# Fitting a minibinder to the helical face of FlgB

The site on FlgB, a flagellar basal body rod protein from a Syntrophaceae bacterium, posed a problem of mixed chemistry. Its helices displayed leucines, isoleucines and a methionine alongside histidines, serines, a tyrosine and several charged residues. A binder had to cover the greasy surface while leaving the polar groups either paired or open to water.

Target sequence: MEFLFGKTIKILTSMMDFRSQKHQLISSNIANIDTPEYTSKDLQFKGLIGEAMQKQLTKTDKKHISGQFVNAGIIEGDFVDSEERVNVEKEMANLAENHLLYNLSVELLSRKLRSIKTVLNEVK

The starting design, a 78-residue helical minibinder: HHSPEEVKAAKELLEGLKDLIKKLPKNFPKDPNDRQIAKELFDVLTDIDDKFPDHPEIRKMVNEALELLRELMKELNQ

Structure prediction before any mutation:
Amino acid sequence: MEFLFGKTIKILTSMMDFRSQKHQLISSNIANIDTPEYTSKDLQFKGLIGEAMQKQLTKTDKKHISGQFVNAGIIEGDFVDSEERVNVEKEMANLAENHLLYNLSVELLSRKLRSIKTVLNEVK
Amino acid sequence: HHSPEEVKAAKELLEGLKDLIKKLPKNFPKDPNDRQIAKELFDVLTDIDDKFPDHPEIRKMVNEALELLRELMKELNQ
């Protein structure tokens, strides 16, 4: 039964967390449409970092342990200030897109959970 | 009987499931898909408990995850 179920779940959980953080940021942009000097903020996908490698690295160590593995991925995002005023149509489109991607991640997770249940039924 | 590898895999899965339950986003509007995930989580957790009845640590981990899931379900029904 040694399957990489935990790694896949961690990746999908991280993606859902990224989409939740992005949702909050987009919602904040929309809430500040009339705020003078407010510029829109974004959360840009940074990439995956292996969980084991992340725990080994110090906060000041910028070196990546080269290509050792992607046993457990963590979705990371970079906060970015666009330095532009809020554009409501763009923010609403981003909100809808982000929600769709969240729903896709949930569907993939649901499929993974059902797959795990099937494998568990094969264990005596 | 379960091999040591099977027990280790179950524990790793349970750790991942607990992390998932803790991180399910609370900032999205009440989303029907979140209830679907909660149901699937309940099914997997109870299946693990049923398949590993003689492993007290696994039962403890399942019970901890079920408690977290119960709290999540209360939030989703609000």

All structures and all shifts in binding described here came from computation, with nothing measured in a laboratory. Each round applied one or two swaps to the working design, the best one so far, and was judged against it.

## The rim and the first helix

Round 1 made the swap K51W. The binder's Lys51, in its second helix, had rested against target Asn121 and hydrogen-bonded to the backbone of target Val123. The predicted effect was strongly negative, and no reliable bound arrangement emerged. A rigid indole may have fitted poorly where a slender, flexible lysine had reached.

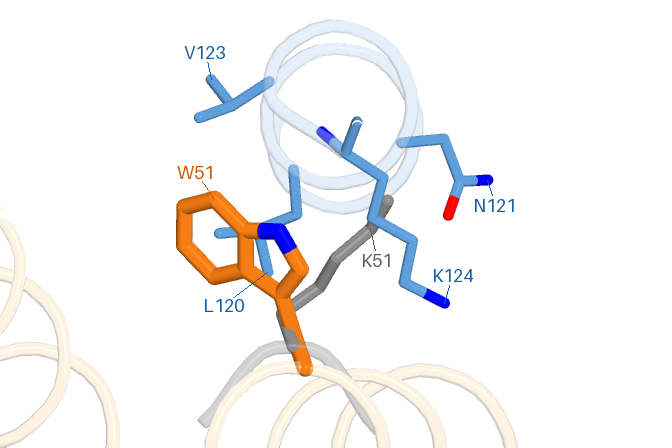
K51W near target Leu120, Asn121, Val123 and Lys124, with the old side chain in gray, the new one in orange and target residues in blue. Throughout, dashed lines are the polar contacts of just the one model drawn; a bond that most other predictions lack is treated as absent in the text.

Round 2 combined A9L and I48M. In the binder, Ala9 of the first helix had grazed target Met1, while Ile48 of the second lay against target Leu120. Together the swaps had a negative predicted effect. Leu9 pressed on target Met1 and Met48 kept the old partner, but binder Lys51 lost its backbone hydrogen bond. This round alone could not apportion the blame.

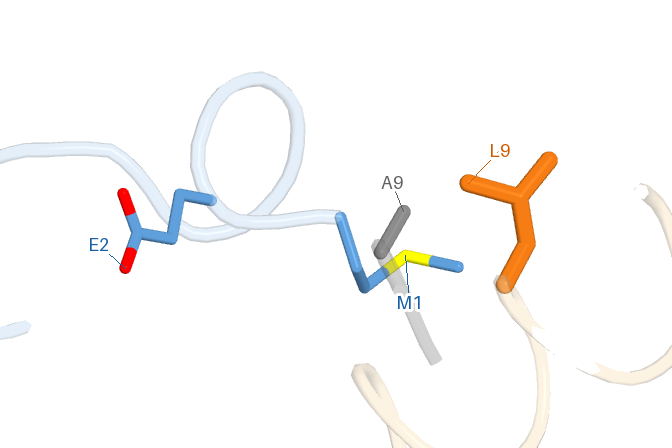
A9L beside target Met1 and Glu2.

Round 3 tried K23Q in the binder's first helix, where Lys23 had only brushed target Thr13. The predicted effect was neutral, so lysine stayed. Gln23 formed a hydrogen bond to that threonine, perhaps gaining no more than both groups gave up in bonds to water.

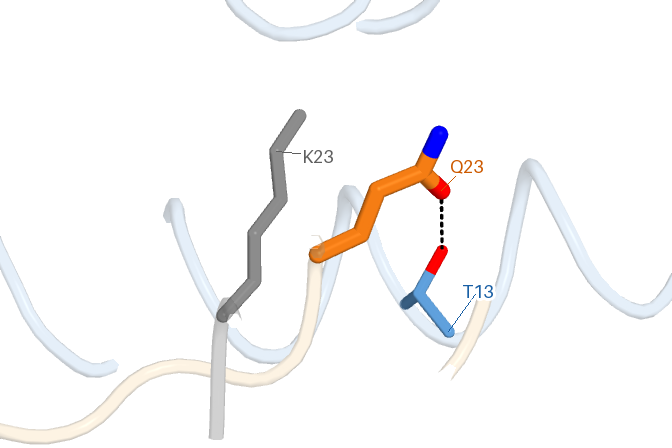
K23Q beside target Thr13.

Round 4 took A9L alone, again replacing the alanine that skimmed target Met1. Its predicted effect was negative. Leu9 now leaned on target Phe3, so an added hydrophobic contact was no guarantee of improvement. Bulk at this position may have disturbed how the helix settled.

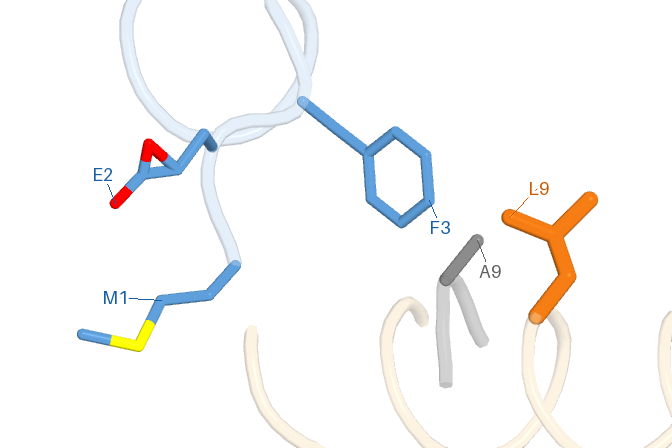
A9L with target Met1, Glu2 and Phe3.

Round 5 introduced L17Q at a first-helix leucine that had made only glancing contact with target Ile9 and Leu113. The predicted effect was sharply negative, and the complex could not be modelled with confidence. The leucine probably helped maintain a nonpolar layer, within the binder or at the interface, that suited an amide poorly.

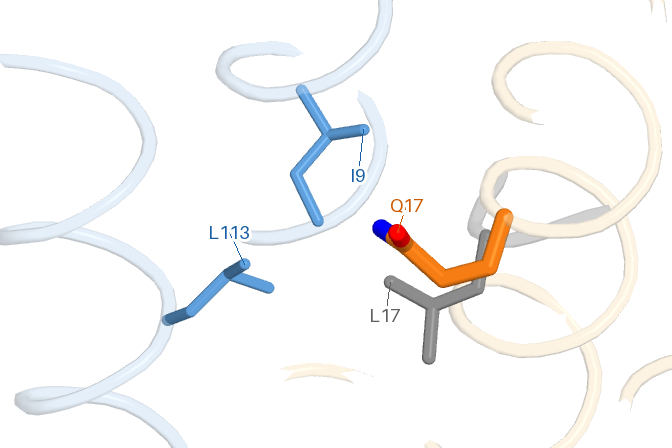
L17Q near target Ile9 and Leu113, with the variant laid onto the earlier design's pose.

## Along both binder helices

Round 6 tested D34E in the second helix, where the binder's Asp34 had hydrogen-bonded to target Tyr102. One extra methylene brought a large negative predicted effect and left the binder's placement uncertain. The longer side chain may have carried its charge to a spot where it could be neither paired nor solvated.

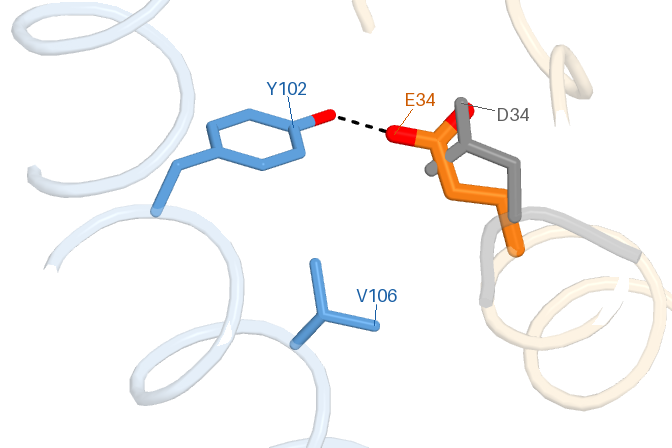
D34E near target Tyr102 and Val106.

Round 7 applied A9S to the alanine at the fringe of target Met1. The predicted effect was positive, and Ser9 entered the working design. The serine had no lasting target contact in this model, so contacts did not explain the gain. A small polar group may simply have suited this edge.

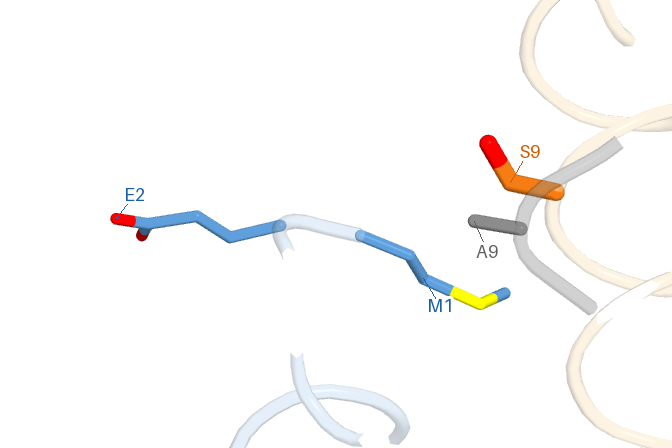
A9S beside target Met1 and Glu2.

Round 8 paired S9I with E40Y. The binder's Ser9 had lacked a steady partner, whereas its Glu40, in the second helix, had hydrogen-bonded to target Ser110, lain against target Leu113 and formed a salt bridge with target Arg114. The pair's predicted effect was negative. Ile9 reached target Met1 and Tyr40 bonded to the backbone of target Leu113, but the salt bridge and the serine bond vanished. Either those losses or the bulk at position 9 could have been responsible.

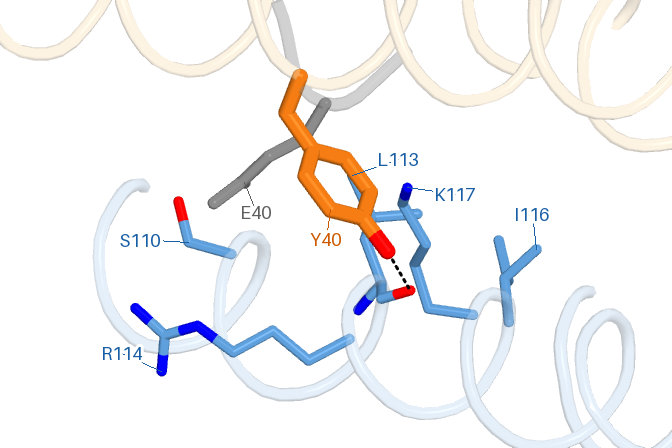
E40Y among target Ser110, Leu113, Arg114, Ile116 and Lys117.

## The loop and the second helix

Round 9 brought N27H and D34Q. The binder's loop residue Asn27 had touched target Gln24, and Asp34 still bonded to target Tyr102. With a positive predicted effect, both swaps were carried forward. His27 spread across target Met16, Asp17, Ser20 and Tyr102 and hydrogen-bonded to the aspartate's backbone, while Gln34 only skimmed the tyrosine. The ring's broader footprint plausibly helped, though neither swap was tested alone. Since glutamine is about as long as glutamate, length alone seemed unlikely to explain round 6.

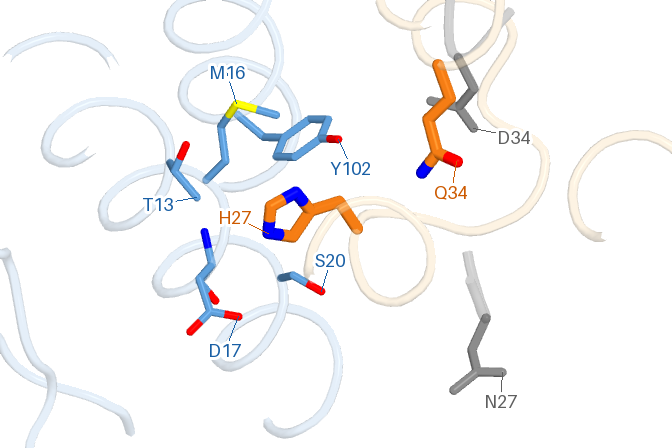
N27H and D34Q with target Thr13, Met16, Asp17, Ser20 and Tyr102, the old binder laid onto the new pose.

Round 10 joined F28P to E40I. The binder's Phe28 had nestled among target His23, His99 and Tyr102, while Glu40 held its polar links to target Ser110 and Arg114. The predicted effect came out negative. Pro28 kept only the tyrosine, Ile40 made contact without either polar link, and the binder shifted on the target. Both the missing ring and the missing carboxylate were plausible causes.

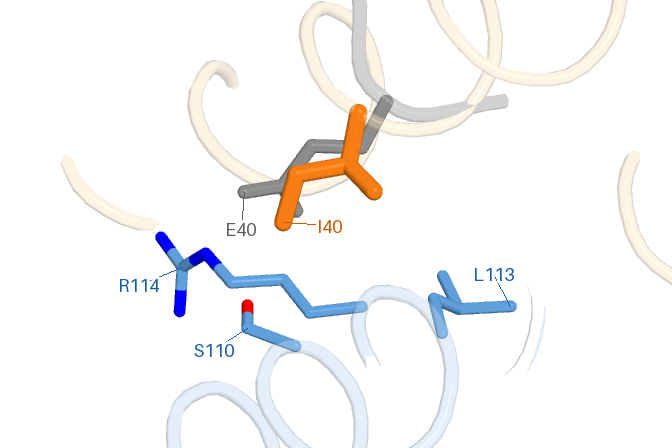
E40I against target Ser110, Leu113 and Arg114.

Round 11 made the single swap E40V, replacing the glutamate that engaged target Ser110, Leu113 and Arg114. Here the predicted effect was heavily negative, with no trustworthy pose. Like tyrosine and isoleucine, valine offered the arginine no countercharge, which suggested that the carboxylate mattered. Its branching near the backbone may also have weakened the helix.

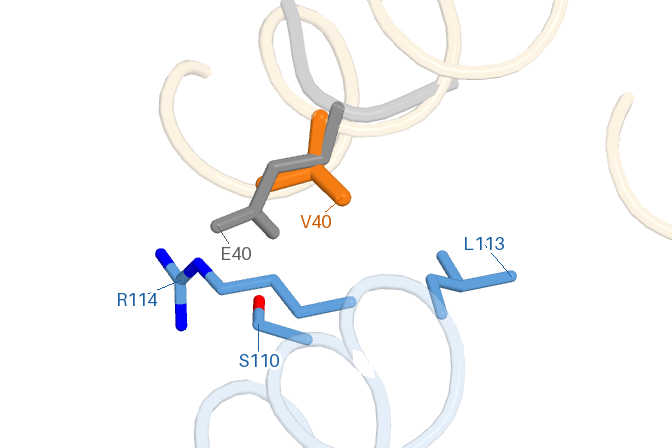
E40V near target Ser110, Leu113 and Arg114.

Round 12 combined H27N with E40I. The binder's His27 had covered target Met16, Asp17, Ser20 and Tyr102, and Glu40 had paired with target Arg114. A strongly negative predicted effect followed. Asn27 scarcely reached target Ser20 and Gln24, and Ile40 again sat in place without polar bonds. The steeper drop than in round 10 hinted that His27 was useful, although that comparison also differed at position 28.

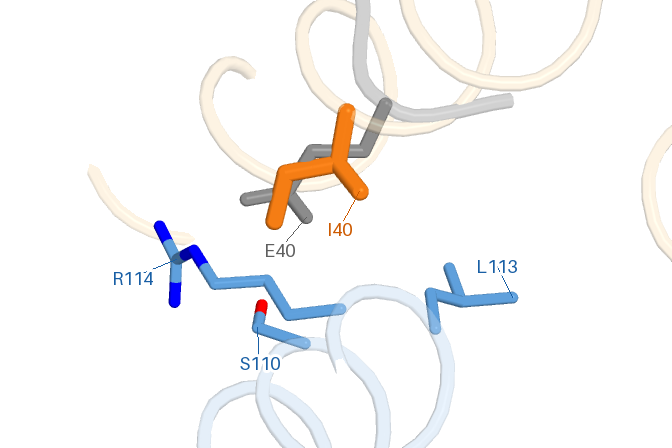
E40I with target Ser110, Leu113 and Arg114.

Round 13 put F28P together with E40V, replacing the ring beside target His23, His99 and Tyr102 and the acid facing target Arg114. The predicted effect was negative by a wide margin. The binder moved, with Pro28 touching only target Tyr102 and Val40 resting on target Leu113 and Arg114. New contacts from binder Leu17 and Leu20 to target Phe5 apparently could not compensate.

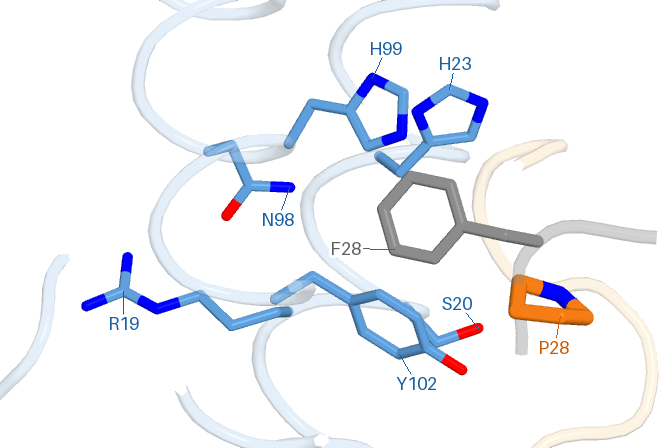
F28P among target Arg19, Ser20, His23, Asn98, His99 and Tyr102.

Round 14 made F28Y and I37L. The binder's Phe28 had occupied that same aromatic cluster, and Ile37, in the second helix, had covered target Val106, Leu109, Ser110 and Leu113. The predicted effect was positive, and the working design took both swaps. Tyr28 retained the ring contacts and added a hydrogen bond to target His23, while Leu37 kept the isoleucine's partners. The new hydroxyl may have helped, as may leucine's greater preference for helices, but their shares were not separated.

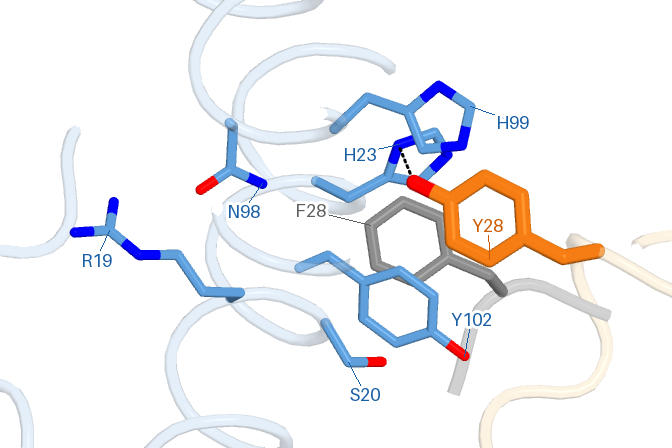
F28Y among target Arg19, Ser20, His23, Asn98, His99 and Tyr102.

## The edge near target Thr13 and Asp17

Round 15 tested K23R with K51E. By then the binder's Lys23 lay against target Thr13 and Asp17, while Lys51 only grazed target Leu120 and Asn121. The predicted effect proved negative. Arg23 formed a salt bridge with target Asp17, but binder His27 lost touch with target Ser20, and Glu51 remained peripheral. A disturbed loop or the charge reversal at position 51 may have outweighed the new ion pair.

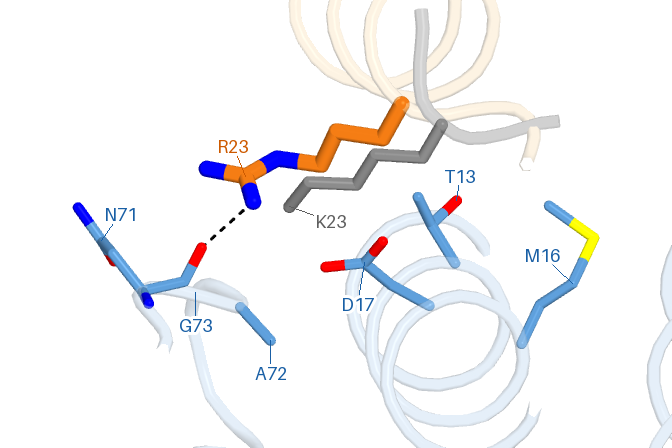
K23R near target Thr13, Met16 and Asp17.

Round 16 paired S9M with K23Y. The binder's Ser9 had lightly touched target Phe3, and Lys23 had spanned target Thr13 and Asp17. Their replacement had a large negative predicted effect. Met9 merely brushed target Val119 and Val123, Tyr23 found no stable partner, and binder Pro25 came away from target Ser20 and Tyr102. Extra bulk at either position might have unsettled the fit.

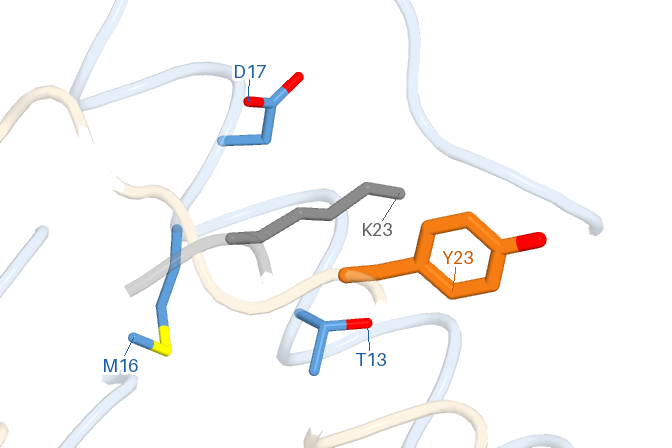
K23Y near target Thr13, Met16 and Asp17.

Round 17 applied K23H alone to the lysine lying across target Thr13 and Asp17. The predicted effect was negative, and lysine remained. The new histidine kept both partners, but binder Leu13 lost target Phe5 and binder His27 lost target His23. Given glutamine's neutral result in an earlier design, this position seemed to accept slim, flexible chains more readily than rings.

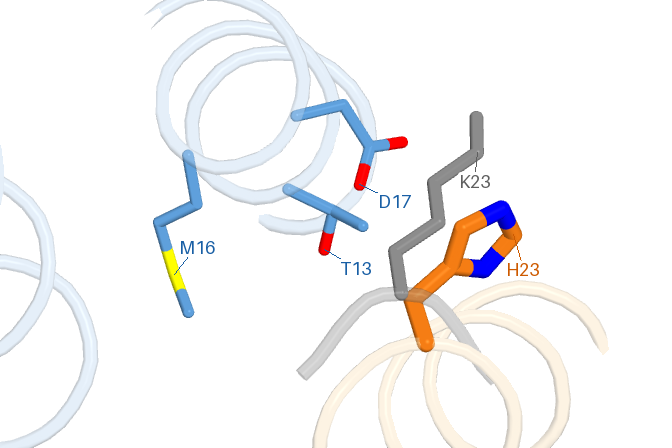
K23H near target Thr13, Met16 and Asp17.

## The whole interface

The best design was the one from round 14, carrying A9S, N27H, F28Y, D34Q and I37L. Relative to the start, their combined predicted effect on binding was strongly positive, and the interface was modelled with confidence.

Final sequence: HHSPEEVKSAKELLEGLKDLIKKLPKHYPKDPNQRQLAKELFDVLTDIDDKFPDHPEIRKMVNEALELLRELMKELNQ

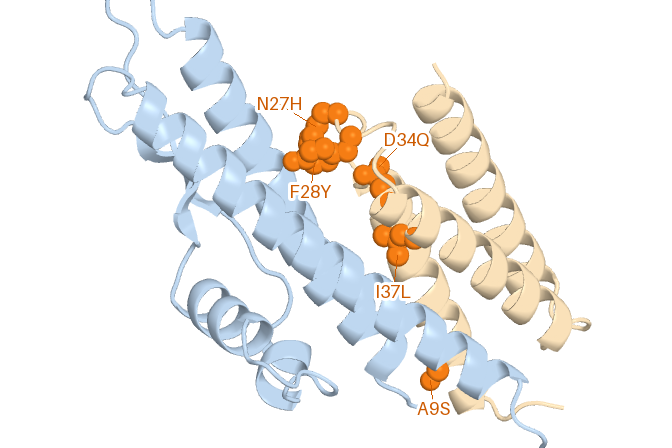
The final complex, with the target in pale blue, the binder in pale orange and the side chains that differ from the start as orange spheres.

The predictions favored a nonpolar center flanked by well-placed polar groups. On the binder's first helix, Leu13, Leu17 and Leu20 covered target Phe5, Ile9, Met16, Leu109 and Ile116. On its second, Leu37, Leu41 and Val44 gathered around target Leu113, and Ile48 met target Leu120. Beside this layer, the preferred residue at binder position 40 was glutamate, which linked target Ser110 and Arg114. Binder Asp43 paired with target Lys117, though it was never varied.

In and near the binder's loop, the favored combination placed His27 against target Ser20, His23 and Gln24, a hydrogen-bonding Tyr28 in the target's aromatic cluster, and a neutral Gln34 bonded to target Tyr102. Each arrived with a second swap, so its individual worth remained uncertain. At the binder's margins, the predictions preferred a small serine at position 9, and nothing tried improved on lysine at 23 or 51.

The models disfavored bulk at binder position 9, glutamine at 17, rings at 23, glutamate at 34, loss of the acid at 40 and tryptophan at 51. Proline at 28 appeared only in disfavored pairs. Across this site, a new contact was seldom predicted to pay off when it came at the cost of established polar bonds.